The starting design is an antibody Fv that sits across helices and loops of its target, the FAD assembly factor SdhE from Reyranella sp. Every structure and binding effect described here is computed, and none is an experimental measurement.

Target sequence: MSADTDLETRRKRLLYRSTYRGNKENDILLGQFARAHLGEFGAAELDQYERLLAVGDNDIYDWVSGKVEVPADQDSPVVRKLLAFRVRF

Starting design: VH: QVQLVQSGAEVKETGESLNISCKVSGNSLTNSLFSWVRQMPGNGLEWMGRISTYNGGTNYRPSFQGHVTISADKSTSTAYLQWRSLKASDTAMYYCARQPSYNSDNFEDDDPHIIWGQGTMVTVSS VL: EIVMTQSPLTLPVTPGAPASISCRSSQSDYESDDNYIVDWYLQKPGQSPQLLIYLTDSLFSGVPDRFSGSGSGTDFTLKISRVEAEDVGVYYCMQDFLYQDFGQGTRLEIK

Predicted complex (target, then binder):
Amino acid sequence: MSADTDLETRRKRLLYRSTYRGNKENDILLGQFARAHLGEFGAAELDQYERLLAVGDNDIYDWVSGKVEVPADQDSPVVRKLLAFRVRF
Amino acid sequence: QVQLVQSGAEVKETGESLNISCKVSGNSLTNSLFSWVRQMPGNGLEWMGRISTYNGGTNYRPSFQGHVTISADKSTSTAYLQWRSLKASDTAMYYCARQPSYNSDNFEDDDPHIIWGQGTMVTVSS
Amino acid sequence: EIVMTQSPLTLPVTPGAPASISCRSSQSDYESDDNYIVDWYLQKPGQSPQLLIYLTDSLFSGVPDRFSGSGSGTDFTLKISRVEAEDVGVYYCMQDFLYQDFGQGTRLEIK
């Protein structure tokens, strides 16, 4: 299995998990974000994104809405891209 | 293994209310996303909306917002589609589809675990 | 809402011949088209819809490998390498962005 095949398999898994979390707002946000960005992510960015997906929906909402600052141990280039991302309605 | 069973066919008159159901059979306690899809006679598939049993959140296609109500009961793994006042144009086949949600109740593979009900025919006469 | 436009609307095919169905999405907001995804469904006569392809090119469990999906940007294709009698029905593409938006359907018929 090539490194490119491994990355594409990871992207598909993470895209599916982004879209069907079961929280309406975060499914839209993360689903659209994943569609926009996962294709450009290499292994390091996919690691950061997978850690982000493990975060609870309330915490993601609090970060994106600006209620709570992202903790230092959760801060990453991928999280910063998420905070800047504009959901389309 | 896991099946999605819909309530039986309905013959109704304009202005009547209706509640049709869609139940996961078997021992599923997983949080679910339930979608309702309309198919008018001779027409294609039309997604109406979805509900999550994780938090009760609903997402309606705007053309159905306010005309129907989608609800669910997590304890019985059952979704509902309700009308307060049926129109003749509500005559259609109604399908439900269910998939588990991935928030905190994740499966470890990347396959969809989507299943479809057998459909409920609703006929509304004037 | 995204409009998904299928072509052709009716597809008569000789048994054993290949078939190809196109689907175009009205949505193209991103400069990278790697991330757009489409699912494909088949509705056989008198049956509920069944998933064939998800995430543009991933084959759903139990679906024969004569089915394949591809696409990028706003253009997506479902291919059947060798059509069999059991493939008769209506094929729908679907994109799940804000709402689940189905194409109008392509009726595959055996000549």

Residues are numbered sequentially along each chain, not by an antibody scheme. The heavy chain's CDR loops gather around target Tyr16 and the stretch from Tyr20 to Lys24. The light chain reaches target Lys12 with CDR-L2, and target Arg35 and Arg88 with CDR-L1 and CDR-L3. Each mutant is compared with the parent sequence, the best design so far, from which it is made.

What happens with light Y30M + D57W?

Prediction: Predicted affinity is lower, and the parent sequence stays. In CDR-L2, light Asp57 forms a salt bridge with target Lys12. The uncharged tryptophan finds no lasting contact, and neighbouring light Ser58 loses its hydrogen bond to that lysine. Light position 30 has no steady partner before or after, so losing hold of Lys12 is the likelier cause.

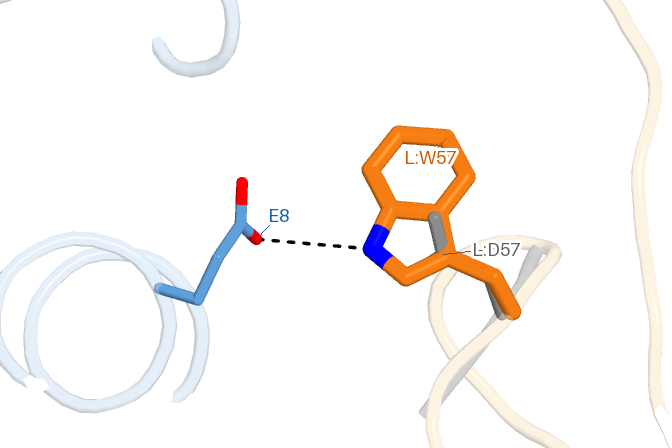
Light D57W is shown beside target Glu8, with the old side chain gray, the new one orange and the target blue. Dashes in these pictures mark polar contacts in a single prediction; the text follows the consensus of the predictions, so the two can differ.

How does heavy P112I + light Y30W fare?

Prediction: Predicted binding is about the same, and neither edit is kept. In CDR-H3, heavy Ile112 rests against target Tyr16, as the proline does. In CDR-L1, light Trp30 only grazes target Gln32 and Arg88, so its larger ring probably buries little extra surface.

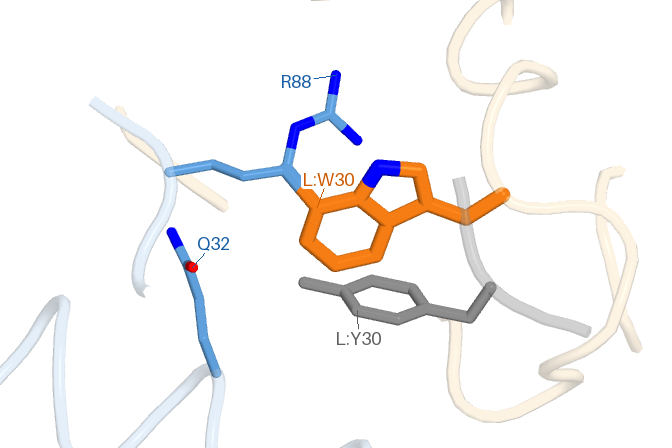
Light Y30W is shown with target Gln32 and Arg88.

What should we expect from heavy P112F + light D34W?

Prediction: This mutant is predicted to bind better and becomes the parent sequence. In CDR-L1, light Asp34 hardly reaches the target, whereas Trp34 lies against target Gln32, Arg35, Ala36, Phe85 and Arg88. A broad indole ring suits both nonpolar neighbours and the flat ends of arginines. Heavy Phe112 simply keeps the contact with target Tyr16, so the tryptophan is the likelier contributor, although the edits are not tested separately.

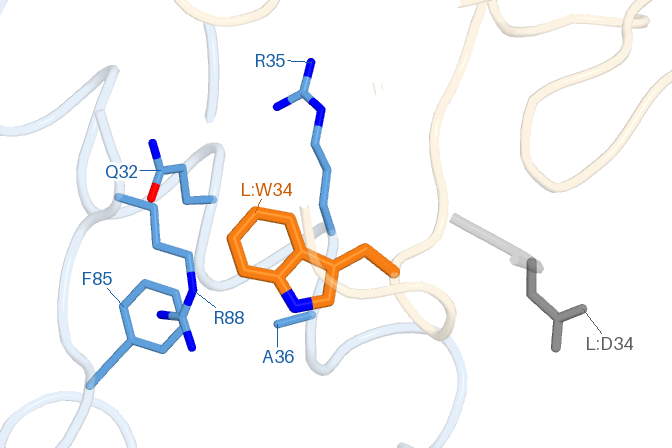
Light D34W is shown with target Gln32, Arg35, Ala36, Phe85 and Arg88.

Where does heavy S52N + F112I lead?

Prediction: Predicted affinity decreases sharply, and both edits are dropped. In CDR-H2, heavy Asn52 keeps the serine's hydrogen bond to the backbone of target Gly22, and heavy Ile112 still meets target Tyr16. Light Trp34 loses its contact with target Arg35, but these modest changes do not explain so large a fall.

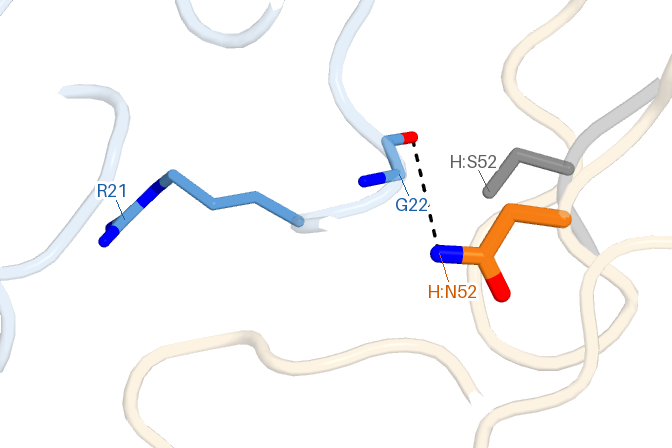
Heavy S52N is shown with target Arg21 and Gly22.

What does heavy N59G + light W34S do?

Prediction: Predicted binding is much weaker, so the parent sequence stands. In CDR-H2, heavy Asn59 lies against target Lys24, which glycine scarcely reaches. Light Ser34 only brushes target Arg35 and Ala36, leaving most of the tryptophan's patch uncovered. Both edits remove packing, and either or both may be responsible.

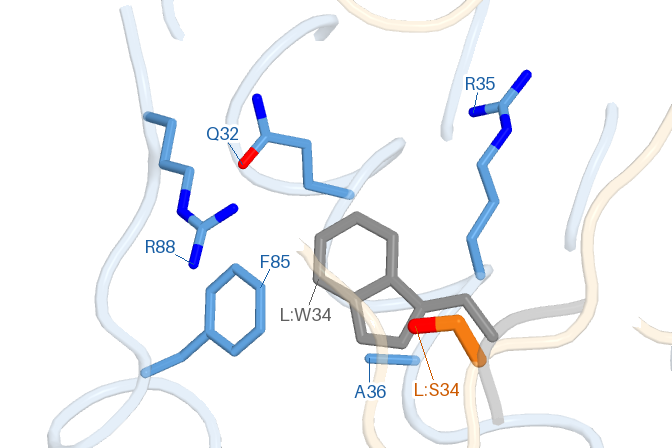
Light W34S is shown with target Gln32, Arg35, Ala36, Phe85 and Arg88.

How does the complex respond to heavy Y102T + light N35I?

Prediction: The pair is predicted to stabilize the complex, and both edits are carried forward. In CDR-H3, heavy Thr102 keeps the tyrosine's contacts with target Tyr16 and Arg17 and its main-chain bond to Tyr20. It also adds side-chain hydrogen bonds to the target backbone at Arg17, Tyr20 and Arg21. A short hydroxyl side chain plausibly suits this spot, where a helix ends and leaves backbone groups free. Next door, heavy Asn103 gains a main-chain bond to target Arg21.

In CDR-L1, light Ile35 retains the asparagine's backbone bond to target Arg35 and adds packing against Arg35 and Leu38. Both edits may contribute.

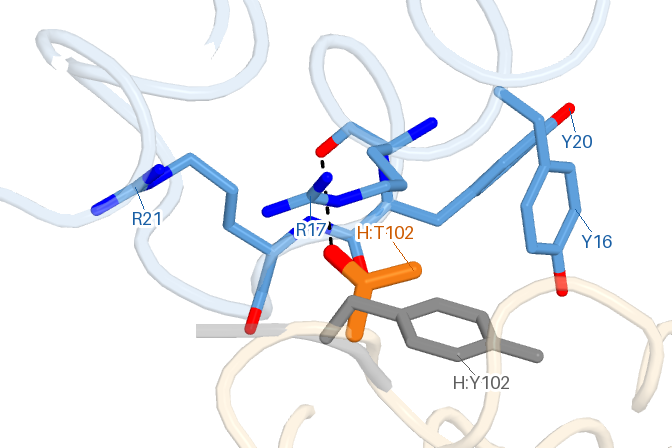
Heavy Y102T is shown with target Tyr16, Arg17, Tyr20 and Arg21.

What follows from light W34S + S58R?

Prediction: Predicted affinity is essentially unchanged, and the parent sequence is retained. Light Ser34 trades the tryptophan's broad packing for a hydrogen bond to the backbone of target Arg35, and light Glu31 loses its salt bridge to target Arg88. Meanwhile, light Arg58 makes fuller contact with target Lys12 than the serine does, and light Ile35 and Ile37 gain packing around target Arg11, Leu15 and Thr19. These gains may offset the losses, suggesting that the cost of removing the tryptophan depends on its surroundings.

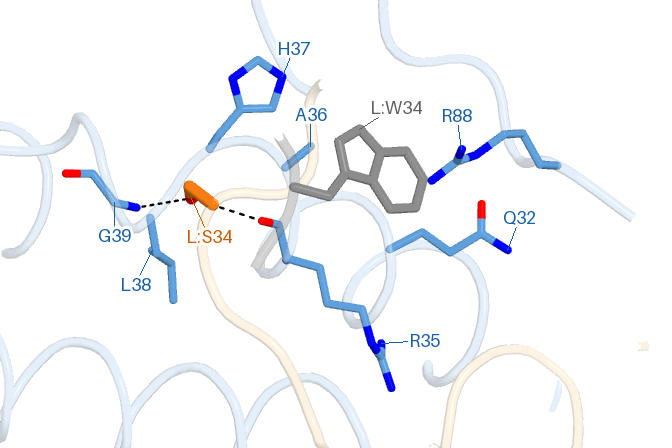
Light W34S is shown with target Gln32, Arg35 through Gly39, and Arg88.

Which way does heavy D110G + light L55S go?

Prediction: The mutant is predicted to bind about as well and is not adopted. Heavy position 110, in CDR-H3, has no lasting target contact as either aspartate or glycine. In CDR-L2, light Ser55 meets target Lys12 as the leucine does, so a large nonpolar side chain seems unnecessary there.

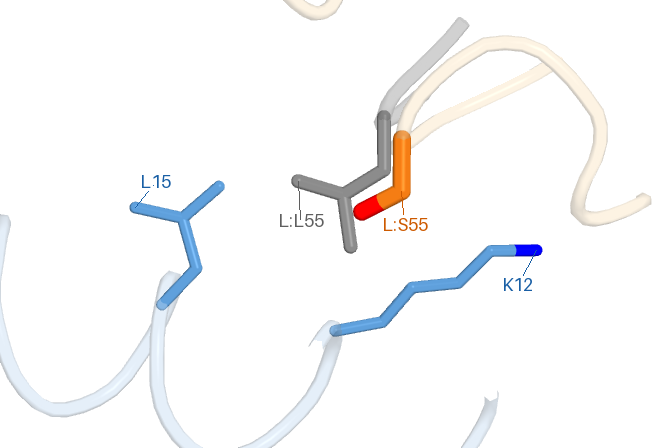
Light L55S is shown with target Lys12 and Leu15.

What is the effect of heavy S101Y + light L98Y?

Prediction: The edits are predicted to destabilize the complex severely and are discarded. In the parent sequence, heavy Ser101 of CDR-H3 skims target Tyr20, Arg21 and Gly22, while light Leu98 of CDR-L3 nestles against target Ile28 and Phe89. The mutant cannot be placed reliably on the target, so its contacts are unknown. Crowding by either ring is only a possibility.

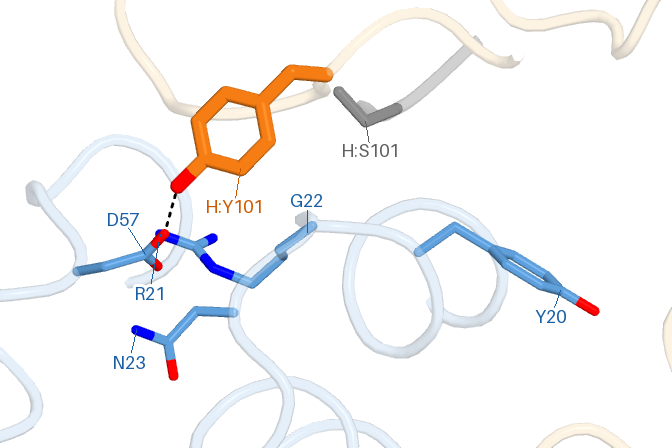
Heavy S101Y is shown with target Tyr20 through Asn23 and target Asp57.

How about heavy T102K + D110T?

Prediction: Predicted affinity is far lower, leaving the parent sequence in place. Heavy Lys102 keeps only the main-chain bond to target Tyr20, giving up the threonine's packing and side-chain hydrogen bonds. Heavy position 110 still has no steady partner. The loss therefore probably comes from the lysine, which is long and brings positive charge toward target Arg17 and Arg21.

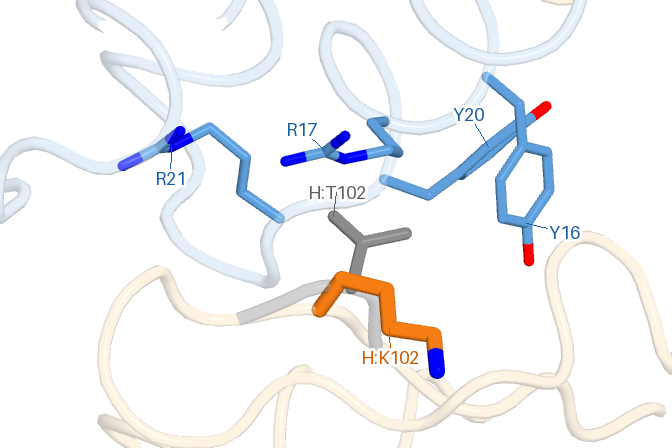
Heavy T102K is shown with target Tyr16, Arg17, Tyr20 and Arg21.

What comes of heavy R50Y + light D57E?

Prediction: This mutant is predicted to bind worse and is set aside. Light Glu57 preserves the salt bridge to target Lys12. In CDR-H2, heavy position 50 swaps a glancing contact with target Tyr20 for one with Asp27. Heavy Asn103 loses its main-chain bond to target Arg21, but that bond also disappears in mutants that suffer no penalty, so the contacts leave the result unexplained.

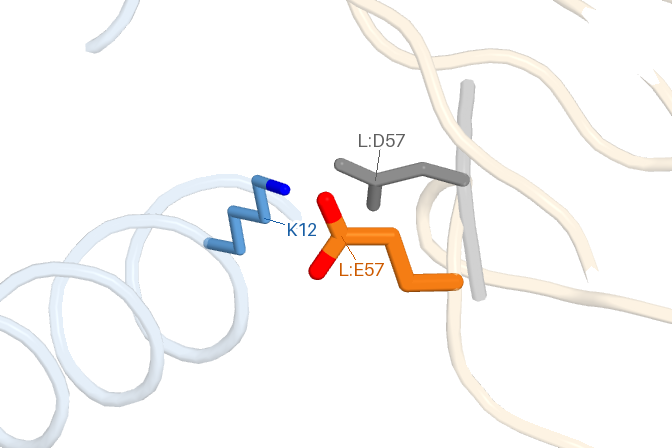
Light D57E is shown with target Lys12.

How does heavy S101N + D109L compare?

Prediction: Predicted binding holds roughly steady, and neither edit is taken up. Heavy Asn101 reaches further than serine, touching target Arg21 and hydrogen bonding to its backbone. Along the same loop, heavy Asp109 pairs with target Arg17 but sits near the like charge of target Glu50. Leucine removes both the attraction and the repulsion, and leans on target Arg13 and Tyr16 instead. The gains and losses may cancel.

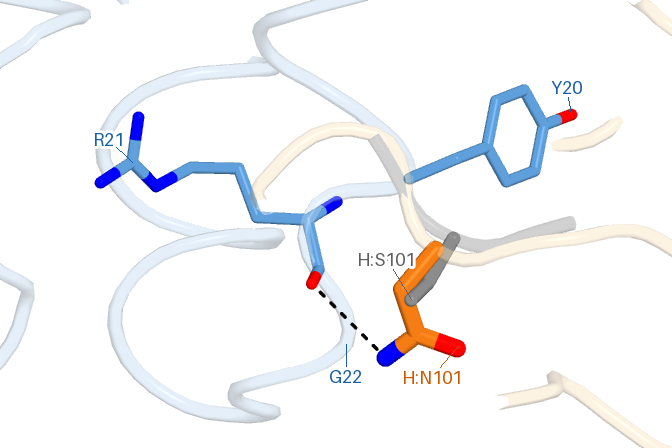
Heavy S101N is shown with target Tyr20, Arg21 and Gly22.

What if the same positions take heavy S101K + D109P?

Prediction: There is a large decrease in predicted affinity, and the parent sequence stays. Heavy Lys101 makes only faint contact with target Tyr20 and Arg21. Heavy Pro109 touches target Arg13 but cannot form the salt bridge to Arg17, and heavy Thr102 and Asn103 lose their bonds to the backbone of target Arg21. Since the leucine mutant tolerates losing that salt bridge, the added positive charge or a proline constraint on the loop may matter more.

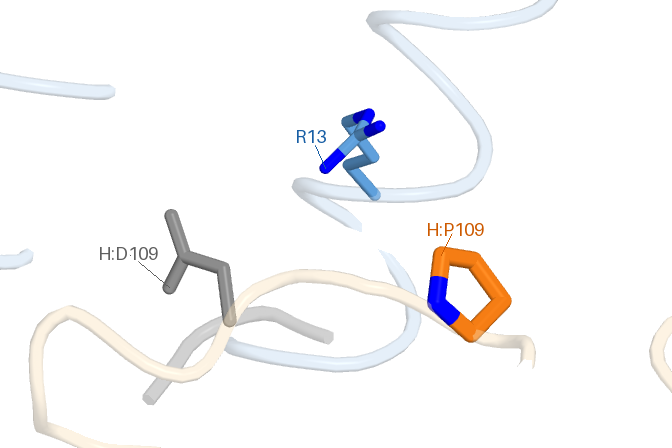
Heavy D109P is shown with target Arg13.

What would you expect of heavy T58Y + light D57N?

Prediction: Predicted affinity stays about level, and the edits are not kept. In CDR-H2, heavy position 58 only grazes target Lys24 with either side chain. Light Asn57 replaces the salt bridge to target Lys12 with a hydrogen bond, suggesting that a neutral polar partner can serve there. A new contact between heavy Phe107 and target Arg17 may also compensate.

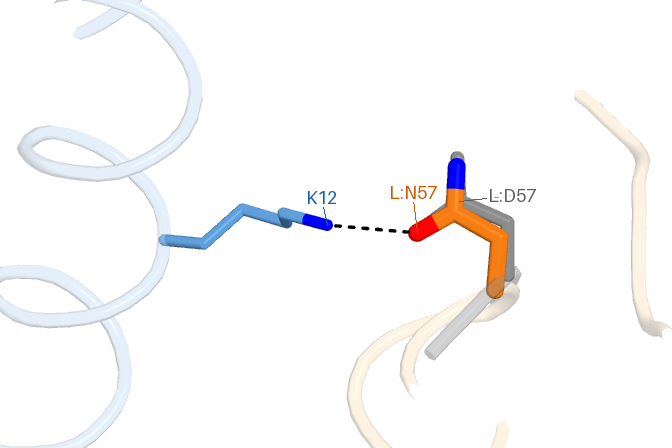
Light D57N is shown with target Lys12.

What happens with heavy G57D + F112P?

Prediction: Predicted binding is stronger, and this mutant becomes the parent sequence. In CDR-H2, heavy Gly57 has no steady contact, whereas Asp57 lies against target Lys24 and hydrogen bonds to its backbone. Its negative charge may also suit the lysine's surroundings. Heavy Pro112, the starting residue restored, keeps the packing against target Tyr16 and adds a hydrogen bond to it through its own backbone. Either edit may help, and the gain comes even though heavy Thr102 and Asn103 each lose a bond to target Arg21.

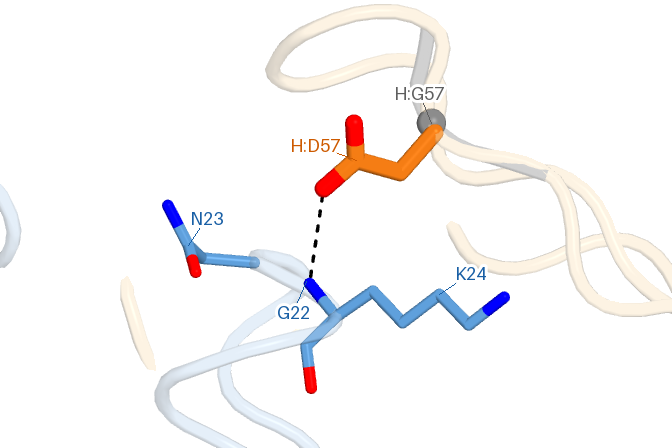
Heavy G57D is shown with target Gly22, Asn23 and Lys24.

The best design overall carries heavy G57D + Y102T and light D34W + N35I. Its predicted affinity is far higher than that of the starting design, and its interface is modelled with confidence.

Final design: VH: QVQLVQSGAEVKETGESLNISCKVSGNSLTNSLFSWVRQMPGNGLEWMGRISTYNGDTNYRPSFQGHVTISADKSTSTAYLQWRSLKASDTAMYYCARQPSTNSDNFEDDDPHIIWGQGTMVTVSS VL: EIVMTQSPLTLPVTPGAPASISCRSSQSDYESDWIYIVDWYLQKPGQSPQLLIYLTDSLFSGVPDRFSGSGSGTDFTLKISRVEAEDVGVYYCMQDFLYQDFGQGTRLEIK

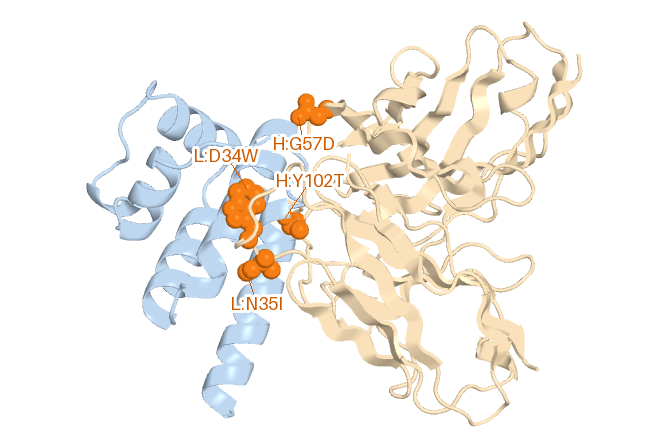
The whole final complex is shown with the target pale blue, the binder pale orange and the side chains that differ from the start as orange spheres.

So what does this target want from a binder? Along target Tyr16 to Lys24, the predictions favor short polar side chains that bond to exposed backbone: threonine at heavy 102, serine at heavy 52 and aspartate at heavy 57. Target Tyr16 takes a hydrogen bond from heavy Gln99 and nonpolar packing from heavy 112, a proline in the best design, while light Asp96 bonds to target Tyr20.

Around target Arg35, they favor nonpolar bulk, with tryptophan at light 34 and isoleucine at light 35, although contacts gained elsewhere may make up for a smaller residue at 34. Light Phe97 and Leu98 extend that packing toward target Ile28 and Phe89. Facing target Lys12, they favor a polar partner at light 57, such as aspartate or asparagine.

The predictions argue against lysine at heavy 101 or 102, near the target's arginines, and against tryptophan at light 57. They also disfavor stripping packing from heavy 59 and light 34 together, or placing tyrosines at both heavy 101 and light 98. Because every mutant carries a pair of edits, each preference at a single position remains an inference.